Scientist: The target is perlucin-like protein from Penaeus.

Target sequence: MRPLLLPLSLCLLLLCCGSDGEQFYIGDRVIKLLTEKGSWDQMSIACRREGGHMIKIDSADLMHDLVNILKNNVWDKANYWIGATNVGHESVFRWHDGSKVKMGTPFWGIRRGGQEPNGNLETCVFMDKSNFMYWADALCSDNFGVLCELPG

Starting minibinder sequence: MSDKTKIIRVTIPLTDEQKAFLNDEYEKNHAEFLQEFLSRKSGQPVEAEVVSEDDFFSLIFKGVPEDKAEELAKLLKDLLQQEGVTVEVIDE

Predicted structure:
């Protein structure tokens, strides 16, 4: 007798397993970390699939709290895309809402051999595990996780 | 005002590459972000002054509560991951 090998609770578990990340709060902002890896464009789609968008990190308080959460939960062992790119913006980094990433934002990491980007490369911004989760830029085709911001 | 204030001085070195790319807004934007951070963490207005030099710039934060100054300096040091950054607490 094998009429029901998959109980309702197992089906609910499988639906929950489609959520491959960790959701947390900083103030009234809802953030979800996704560990599946993809290009910047693929991860942008993944955030929209969650009902949100890739995070905009626009304050020192948000950056500070975010880095602490990543470190305290040992989530600082992977790279994560964030919602900024200079692609199609004449070398100016912009957030998903079109606002500029201000030059001199103090969240860029220092790579050995100086700070990038070069003004001639089209790149996307990520939180860099090799530099304490501070920002770096990479080819948008590189494969990282993502930090999404969800509606509150 | 019942509380004494301190100054926090942050010194940020500039690489040769940064000196070639940067405009005056770079230093001012650093000051804006960190002034906002310190004002919120201290619970009172903190004012920034930028001092530009050839190989570094300094951010001078005034109005930092004395009883929070060392804690806030540690937070700034942790927030700023750039090599060669110094953070000092200075008497008014």
């Amino acid at each position: 007798m094998r009429p029901l090998l998959l109980p309702l609770s197992l089906c609910l578990l499988l639906l929950c397993c489609g959520s491959d990340g960790e959701q947390f709060y900083i103030g009234d902002r809802v953030i979800k970390l996704l560990t599946e890896k993809g290009s910047w464009d693929q991860m942008s789609i993944a955030c929209r699939r969650e009902g949100g968008h890739m995070i905009k990190i626009d304050s020192a308080d948000l950056m500070h709290d975010l880095v602490n959460i990543l470190k305290n939960n040992v989530w600082d062992k992977a790279n994560y895309w964030i919602g900024a790119t200079n692609v199609g913006h004449e070398s100016v980094f912009r957030w998903h809402d079109g606002s500029k990433v201000k030059m001199g934002t103090p969240f860029w990491g220092i790579r050995r051999g100086g700070q990038e980007p070069n003004g001639n490369l089209e790149t996307c911004v990520f939180m860099d595990k090799s530099n304490f989760m501070y920002w770096a830029d990479a080819l948008c085709s590189d494969n990282f996780g993502v930090l999404c911001e969800l509606p509150g | 005002m019942s509380d004494k204030t301190k100054i926090i001085r942050v010194t940020i070195p500039l690489t040769d590459e940064q000196k070639a790319f940067l405009n005056d807004e770079y230093e001012k934007n650093h000051a804006e972000f960190l002034q906002e951070f310190l004002s919120r963490k201290s619970g009172q207005p903190v004012e920034a002054e930028v001092v530009s030099e050839d190989d570094f710039f300094s951010l001078i934060f005034k109005g930092v509560p004395e009883d929070k100054a060392e804690e806030l300096a540690k937070l700034l040091k942790d927030l700023l991951q750039q090599e060669g950054v110094t953070v000092e607490v200075i008497d008014e």

Colleague: All the structures and binding changes we discuss are computed predictions, not experimental observations.

Scientist: The first variant combines Ile12Thr and Gln18Leu in the binder. What happens?

Colleague: Ile12, in the first strand, has no lasting target contact, while Gln18, in the first helix, hydrogen-bonds to target Gln115. The pair is predicted to be advantageous and becomes the parent, the design that further swaps build on. Neither new residue keeps hold of the target, so the contacts don't explain the gain, and this variant can't tell us which swap is responsible.

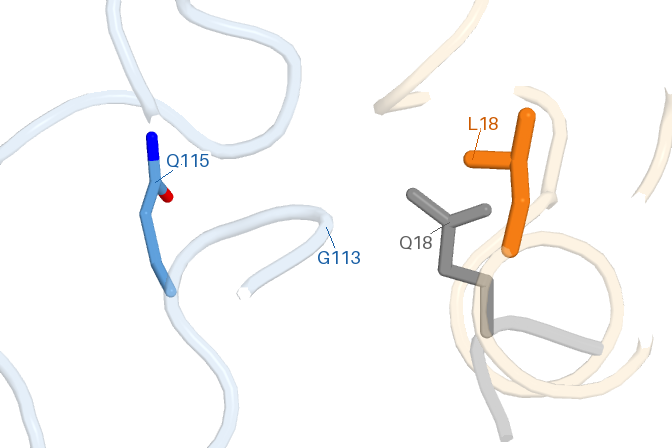
Gln18Leu near target Gly113 and Gln115, with the old side chain gray, the new one orange and target residues blue. Dashes in these pictures mark polar contacts in a single prediction; the text goes by what most predictions agree on, which may be fewer bonds.

Scientist: What about Phe37Tyr, in the second helix?

Colleague: Phe37 rests against target Ala60, Asp61 and His64. Predicted binding is weaker, so the parent stays. Tyrosine keeps those neighbors and adds a hydrogen bond to His64, but binder Gln82 loses touch with target Ile110. Accommodating the hydroxyl may shift the binder enough to cost more than the bond returns.

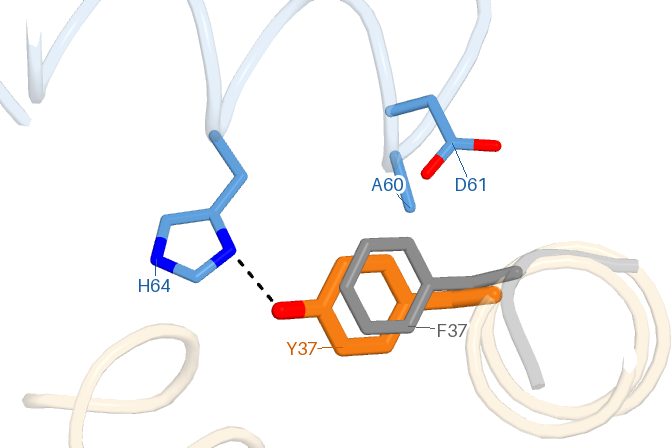
Phe37Tyr beside target Ala60, Asp61 and His64.

Scientist: And Leu59Asp, in the third strand?

Colleague: Leu59 has no regular partner on the target. The swap is predicted to impair binding and is dropped. Aspartate doesn't engage the target either, but binder His30 loses its hydrogen bond to target Gly104, and binder Gln82 replaces Gln81 against target Tyr134. A charge in place of a hydrophobic side chain may unsettle the fold that positions these residues.

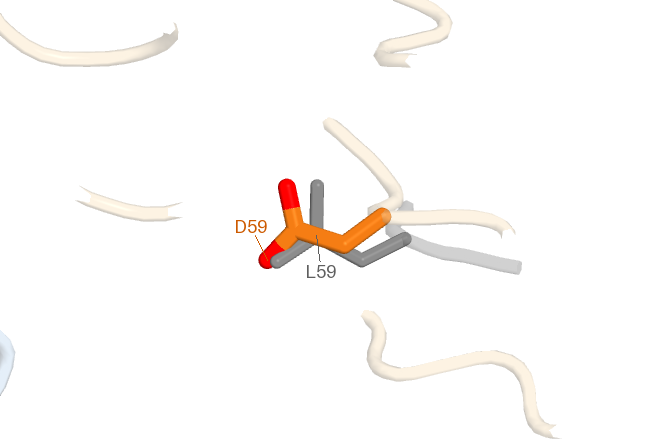
Leu59Asp, with no target residue near enough to draw.

Scientist: How do Phe33Leu and Phe37His do together?

Colleague: Both sit in the second helix. Phe33 nestles among target Ser59, Lys102, Thr105, Pro106 and Phe107, and Phe37 meets Ala60, Asp61 and His64. This variant is predicted to be severely damaging and is set aside. Its placement on the target is too uncertain to describe new contacts. The two large hydrophobic rings may anchor the helix, though their contributions can't be separated here.

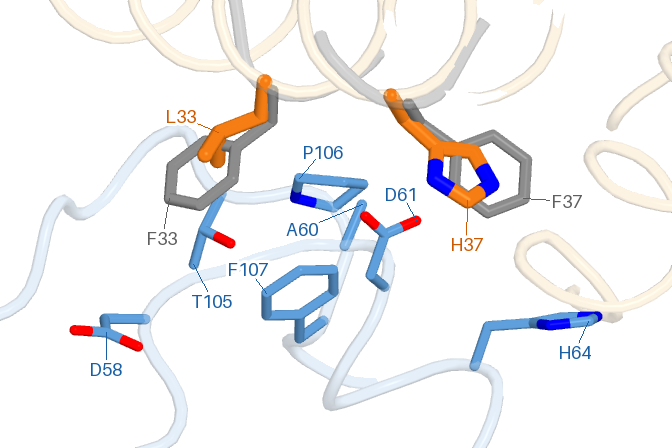
Phe33Leu and Phe37His, with target residues including Asp61, His64, Pro106 and Phe107.

Scientist: What does Asn29Asp do?

Colleague: Asn29, also in the second helix, touches target Lys102 and hydrogen-bonds to the backbone of Met103. The swap is predicted to be tolerated, with binding about the same, and the parent keeps asparagine. Aspartate lies against target Lys102 and Gly104, and its hydrogen bond moves to the Gly104 backbone. Binder His30 gains a backbone bond to Gly104, and binder Phe21 reaches target Met103 and Pro117. The two arrangements seem roughly equivalent.

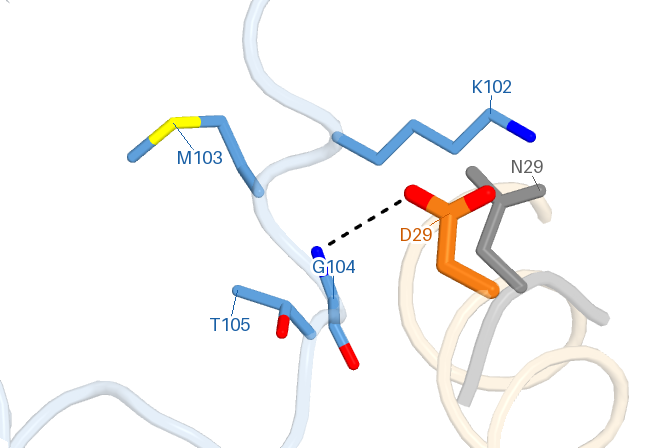
Asn29Asp beside target Lys102, Met103, Gly104 and Thr105.

Scientist: Suppose Asn29Asp comes with Gln44Gly?

Colleague: Asn29 again starts against target Lys102 and Met103, while Gln44 sits in a binder loop without a persistent target contact. Predicted binding is essentially unchanged, and neither swap is kept. Asp29 and His30 make the same bonds to target Gly104, and binder Glu32 gains a salt bridge to target Lys102. Gly44 stays off the target. Extra polar contacts may gain little when water can satisfy the same groups.

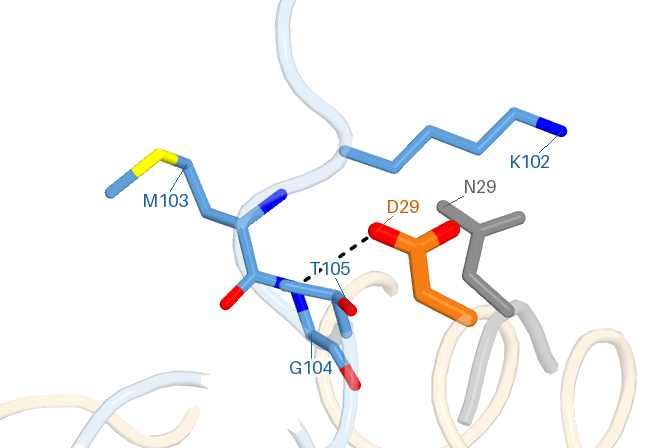
Asn29Asp in the paired variant, alongside target Lys102 through Thr105.

Scientist: What happens with Glu36Asp?

Colleague: Glu36 is in the second helix but has no sustained contact with the target. The swap is predicted to be damaging, so glutamate stays. Aspartate makes no such contact either, leaving the interface without an explanation. It generally suits helices less well than glutamate, so it might destabilize the stretch carrying Phe33 and Phe37.

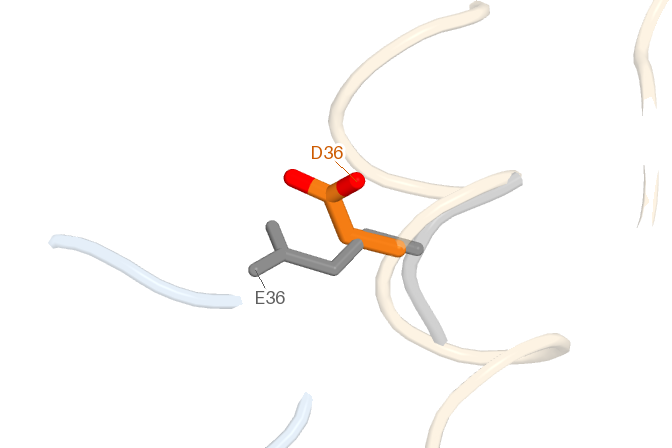
Glu36Asp, with no target residue within drawing range.

Scientist: And Phe21Asn, in the first helix?

Colleague: Phe21 leans on target Gly113. Predicted binding is much stronger, and this variant becomes the parent. Asn21 itself only grazes target Met103, but other binder residues gain contacts: Thr15 with target Gly114, Leu18 with Gln115, and Leu79 with Met63. Removing the bulky ring plausibly lets the binder settle more closely against the target.

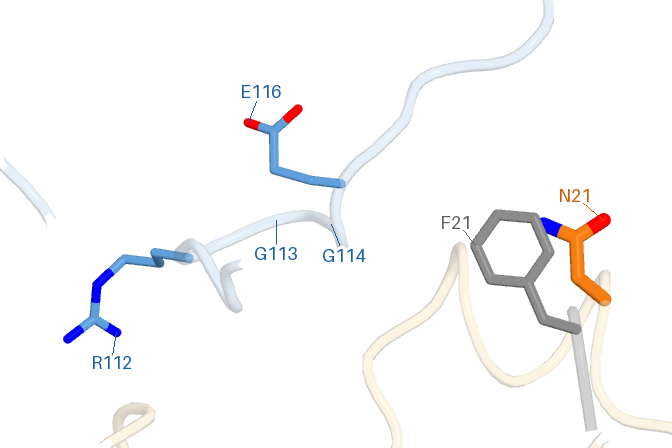
Phe21Asn near target Arg112, Gly113, Gly114 and Glu116.

Scientist: From that parent, what do Asn29Ala and Phe33Asp give?

Colleague: Asn29 still meets target Lys102 and Met103, and Phe33 now touches Asp58 as well as its earlier neighbors. The pair is predicted to impair binding greatly and is discarded. Ala29 contacts target Lys102 and Gly104 without the backbone bond. Asp33 forms a salt bridge to Lys102, hydrogen-bonds to Thr105 and touches Pro106, but gives up Asp58, Ser59 and Phe107. Binder Thr15 and Leu18 also lose their contacts. The polar bonds probably can't replace a buried ring, though either swap could contribute.

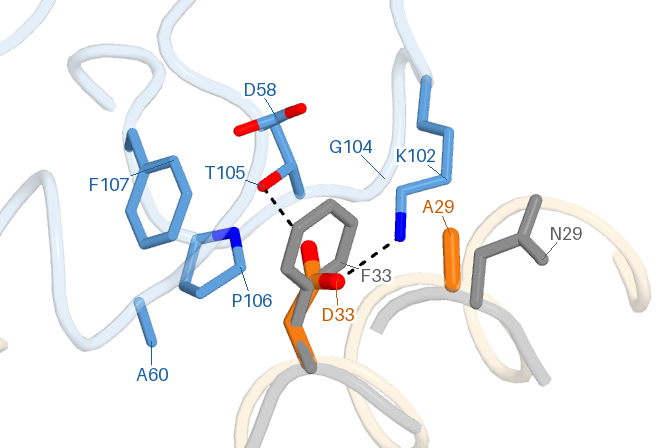
Phe33Asp and Asn29Ala, with target residues including Asp58, Lys102, Thr105, Pro106 and Phe107.

Scientist: How about Leu18Lys with Phe33Tyr?

Colleague: Leu18 lies against target Gln115, and Phe33 occupies its site by Pro106 and Phe107. Predicted binding is far weaker, so the parent stands. Lys18 only brushes target Ile110 and Gln115, while Tyr33 keeps the ring's neighbors except Asp58. Binder Thr15 and Leu79 part from target Gly114 and Met63, and binder Gln81 loses its backbone bond to target Tyr134. The added charge, the hydroxyl or both may disturb the fit.

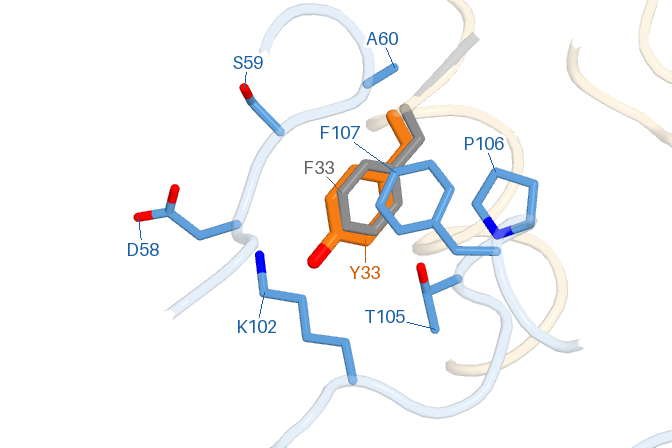
Phe33Tyr among target residues including Asp58, Ser59, Lys102, Pro106 and Phe107.

Scientist: What if Asn29Asp is paired with Leu80Ala?

Colleague: Asn29 contacts target Lys102 and Met103. Leu80, in the loop after the third helix, hydrogen-bonds through its backbone to target Tyr134. The combination is predicted to be highly damaging and isn't kept. Asp29 bonds to target Gly104 as before, but Ala80 loses its hold and binder Leu79 leaves target Met63. Since Asn29Asp is neutral in the earlier parent, suspicion falls on Leu80Ala. Alanine has the same backbone groups, so leucine's side chain may be what holds them in position.

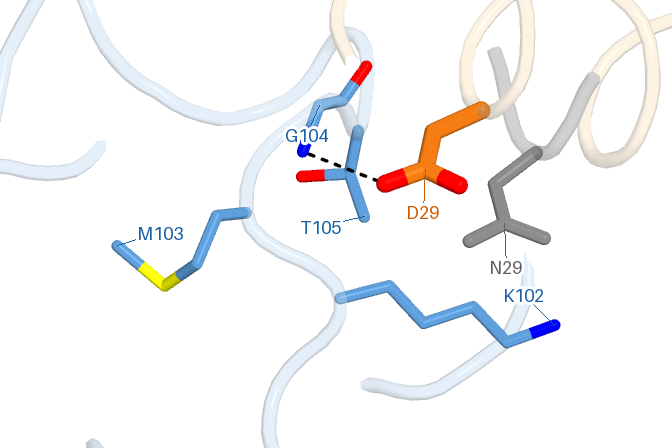
Asn29Asp next to the target loop from Lys102 to Thr105.

Scientist: And His30Tyr with Phe37Val?

Colleague: His30, in the second helix, touches target Gly104 and Pro106 and bonds to the Gly104 backbone. Phe37 covers target Ala60, Asp61 and His64. Here predicted binding is much weaker, and the parent is retained. No reliable bound arrangement emerges, so the reason is speculative. Tyrosine may not reproduce histidine's hydrogen bond, and valine is smaller than phenylalanine and poorly suited to helices.

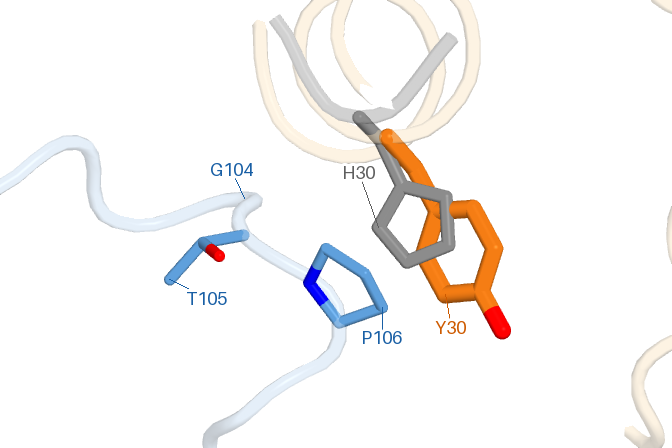
His30Tyr with target Gly104, Thr105 and Pro106.

Scientist: What comes of Asn23Ser plus Tyr26Phe?

Colleague: Asn23, in a binder loop, skims target Met103. Tyr26, in the second helix, sits against target Met103 and Gly104 and hydrogen-bonds to Gln115. The swaps are predicted to be tolerated, with no clear gain, and aren't carried forward. Ser23 remains marginal, and Phe26 keeps the ring contacts without the hydrogen bond. That suggests the hydroxyl is dispensable.

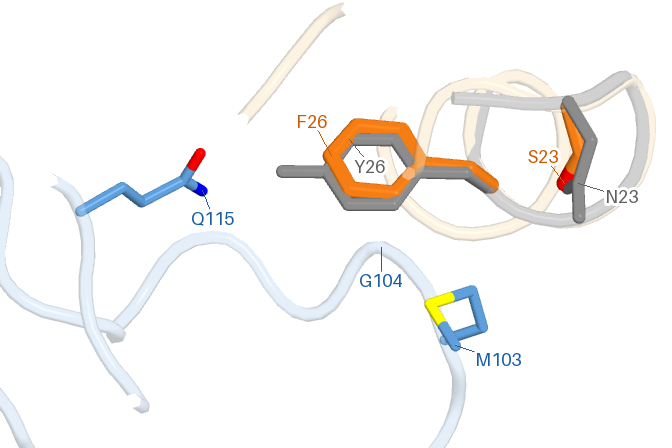
Tyr26Phe and Asn23Ser near target Met103, Gly104 and Gln115.

Scientist: How does Leu22Pro fare?

Colleague: Leu22 lies in the loop between the first two helices and has no consistent target contact. The swap is predicted to impair binding sharply, so leucine stays. Proline doesn't engage the target either, and binder Thr15, Leu18 and Leu79 lose the very contacts that appear with Phe21Asn. Proline's restricted backbone may reshape the loop and misalign the helices.

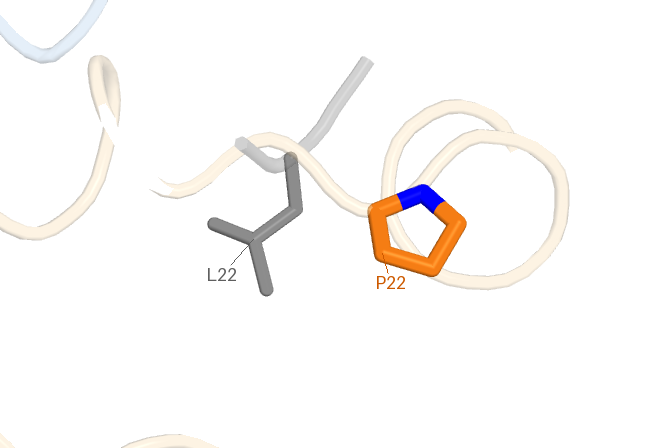
Leu22Pro, with the old binder overlaid on the new pose and no target residue close enough to show.

Scientist: What about Leu18Gln, restoring the starting residue?

Colleague: In the parent, Leu18 rests on target Gln115. Predicted binding is weaker with glutamine, so leucine is kept. Gln18 makes only glancing contact with target Ile110 and doesn't recover its original hydrogen bond, while binder Thr15 slips off target Gly114. This isolates a benefit of leucine in this parent, perhaps from its nonpolar contact or its support of the helix.

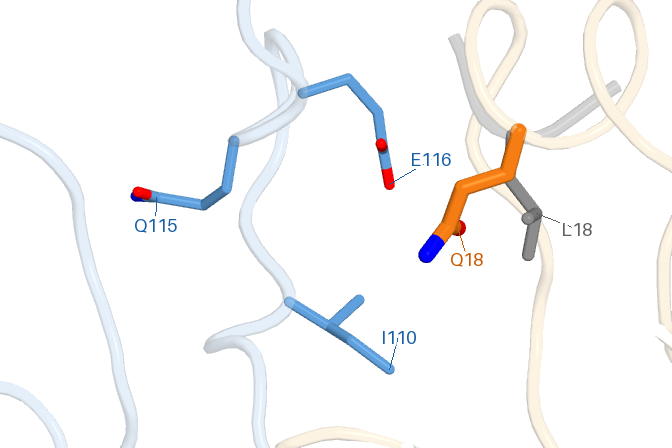
Leu18Gln near target Ile110, Gln115 and Glu116.

Scientist: And Asn29Asp alone in this parent?

Colleague: Asn29 touches target Lys102 and bonds to the Met103 backbone. The swap is again predicted to be neutral, and the parent is unchanged. Aspartate bonds to the backbone of target Gly104, while binder His30 trades its close fit against Gly104 for a backbone hydrogen bond. This strengthens the inference that Leu80Ala causes the loss when the two are combined.

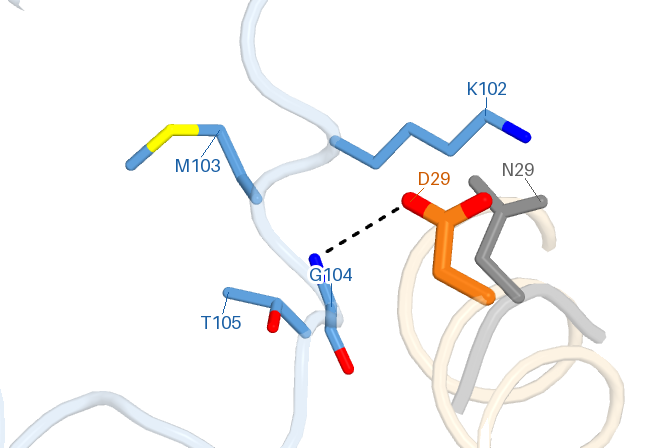
Asn29Asp with target Lys102, Met103, Gly104 and Thr105.

Scientist: Which design comes out best overall?

Colleague: The one carrying Ile12Thr, Gln18Leu and Phe21Asn. Its predicted binding is much stronger than the starting design's, and its interface is modelled with confidence.

Final sequence: MSDKTKIIRVTTPLTDELKANLNDEYEKNHAEFLQEFLSRKSGQPVEAEVVSEDDFFSLIFKGVPEDKAEELAKLLKDLLQQEGVTVEVIDE

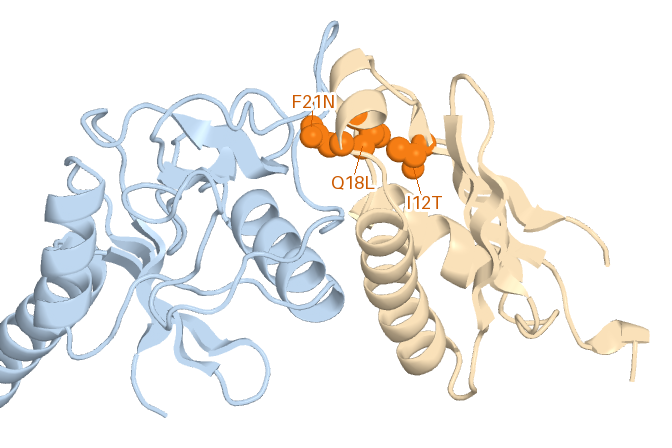
The final complex, with the target pale blue, the binder pale orange and side chains that differ from the start as orange spheres.

Scientist: So what does this target want from a binder?

Colleague: The predictions favor an interface built on the binder's second helix, with Phe33 against target Pro106 and Phe107, and Phe37 against Ala60, Asp61 and His64. Binder Tyr26, Asn29 and His30 follow the target loop around Gly104, where phenylalanine at 26 or aspartate at 29 also serves. Positively charged Arg40 and Lys41 pair with target Asp61, though no swap tests them.

On one flank, the predictions prefer leucine at binder position 18 and the smaller, polar asparagine over phenylalanine at 21. On the other, binder Leu79 through Gln82 hold target Tyr134, largely through backbone bonds that Leu80 appears to support.

They disfavor tyrosine at binder position 37, and every combination tried that replaces Phe33 or Phe37, even when new polar bonds form. They also argue against proline at 22 and aspartate at 36 or 59, positions that make no steady target contact but probably keep the binding surface in shape.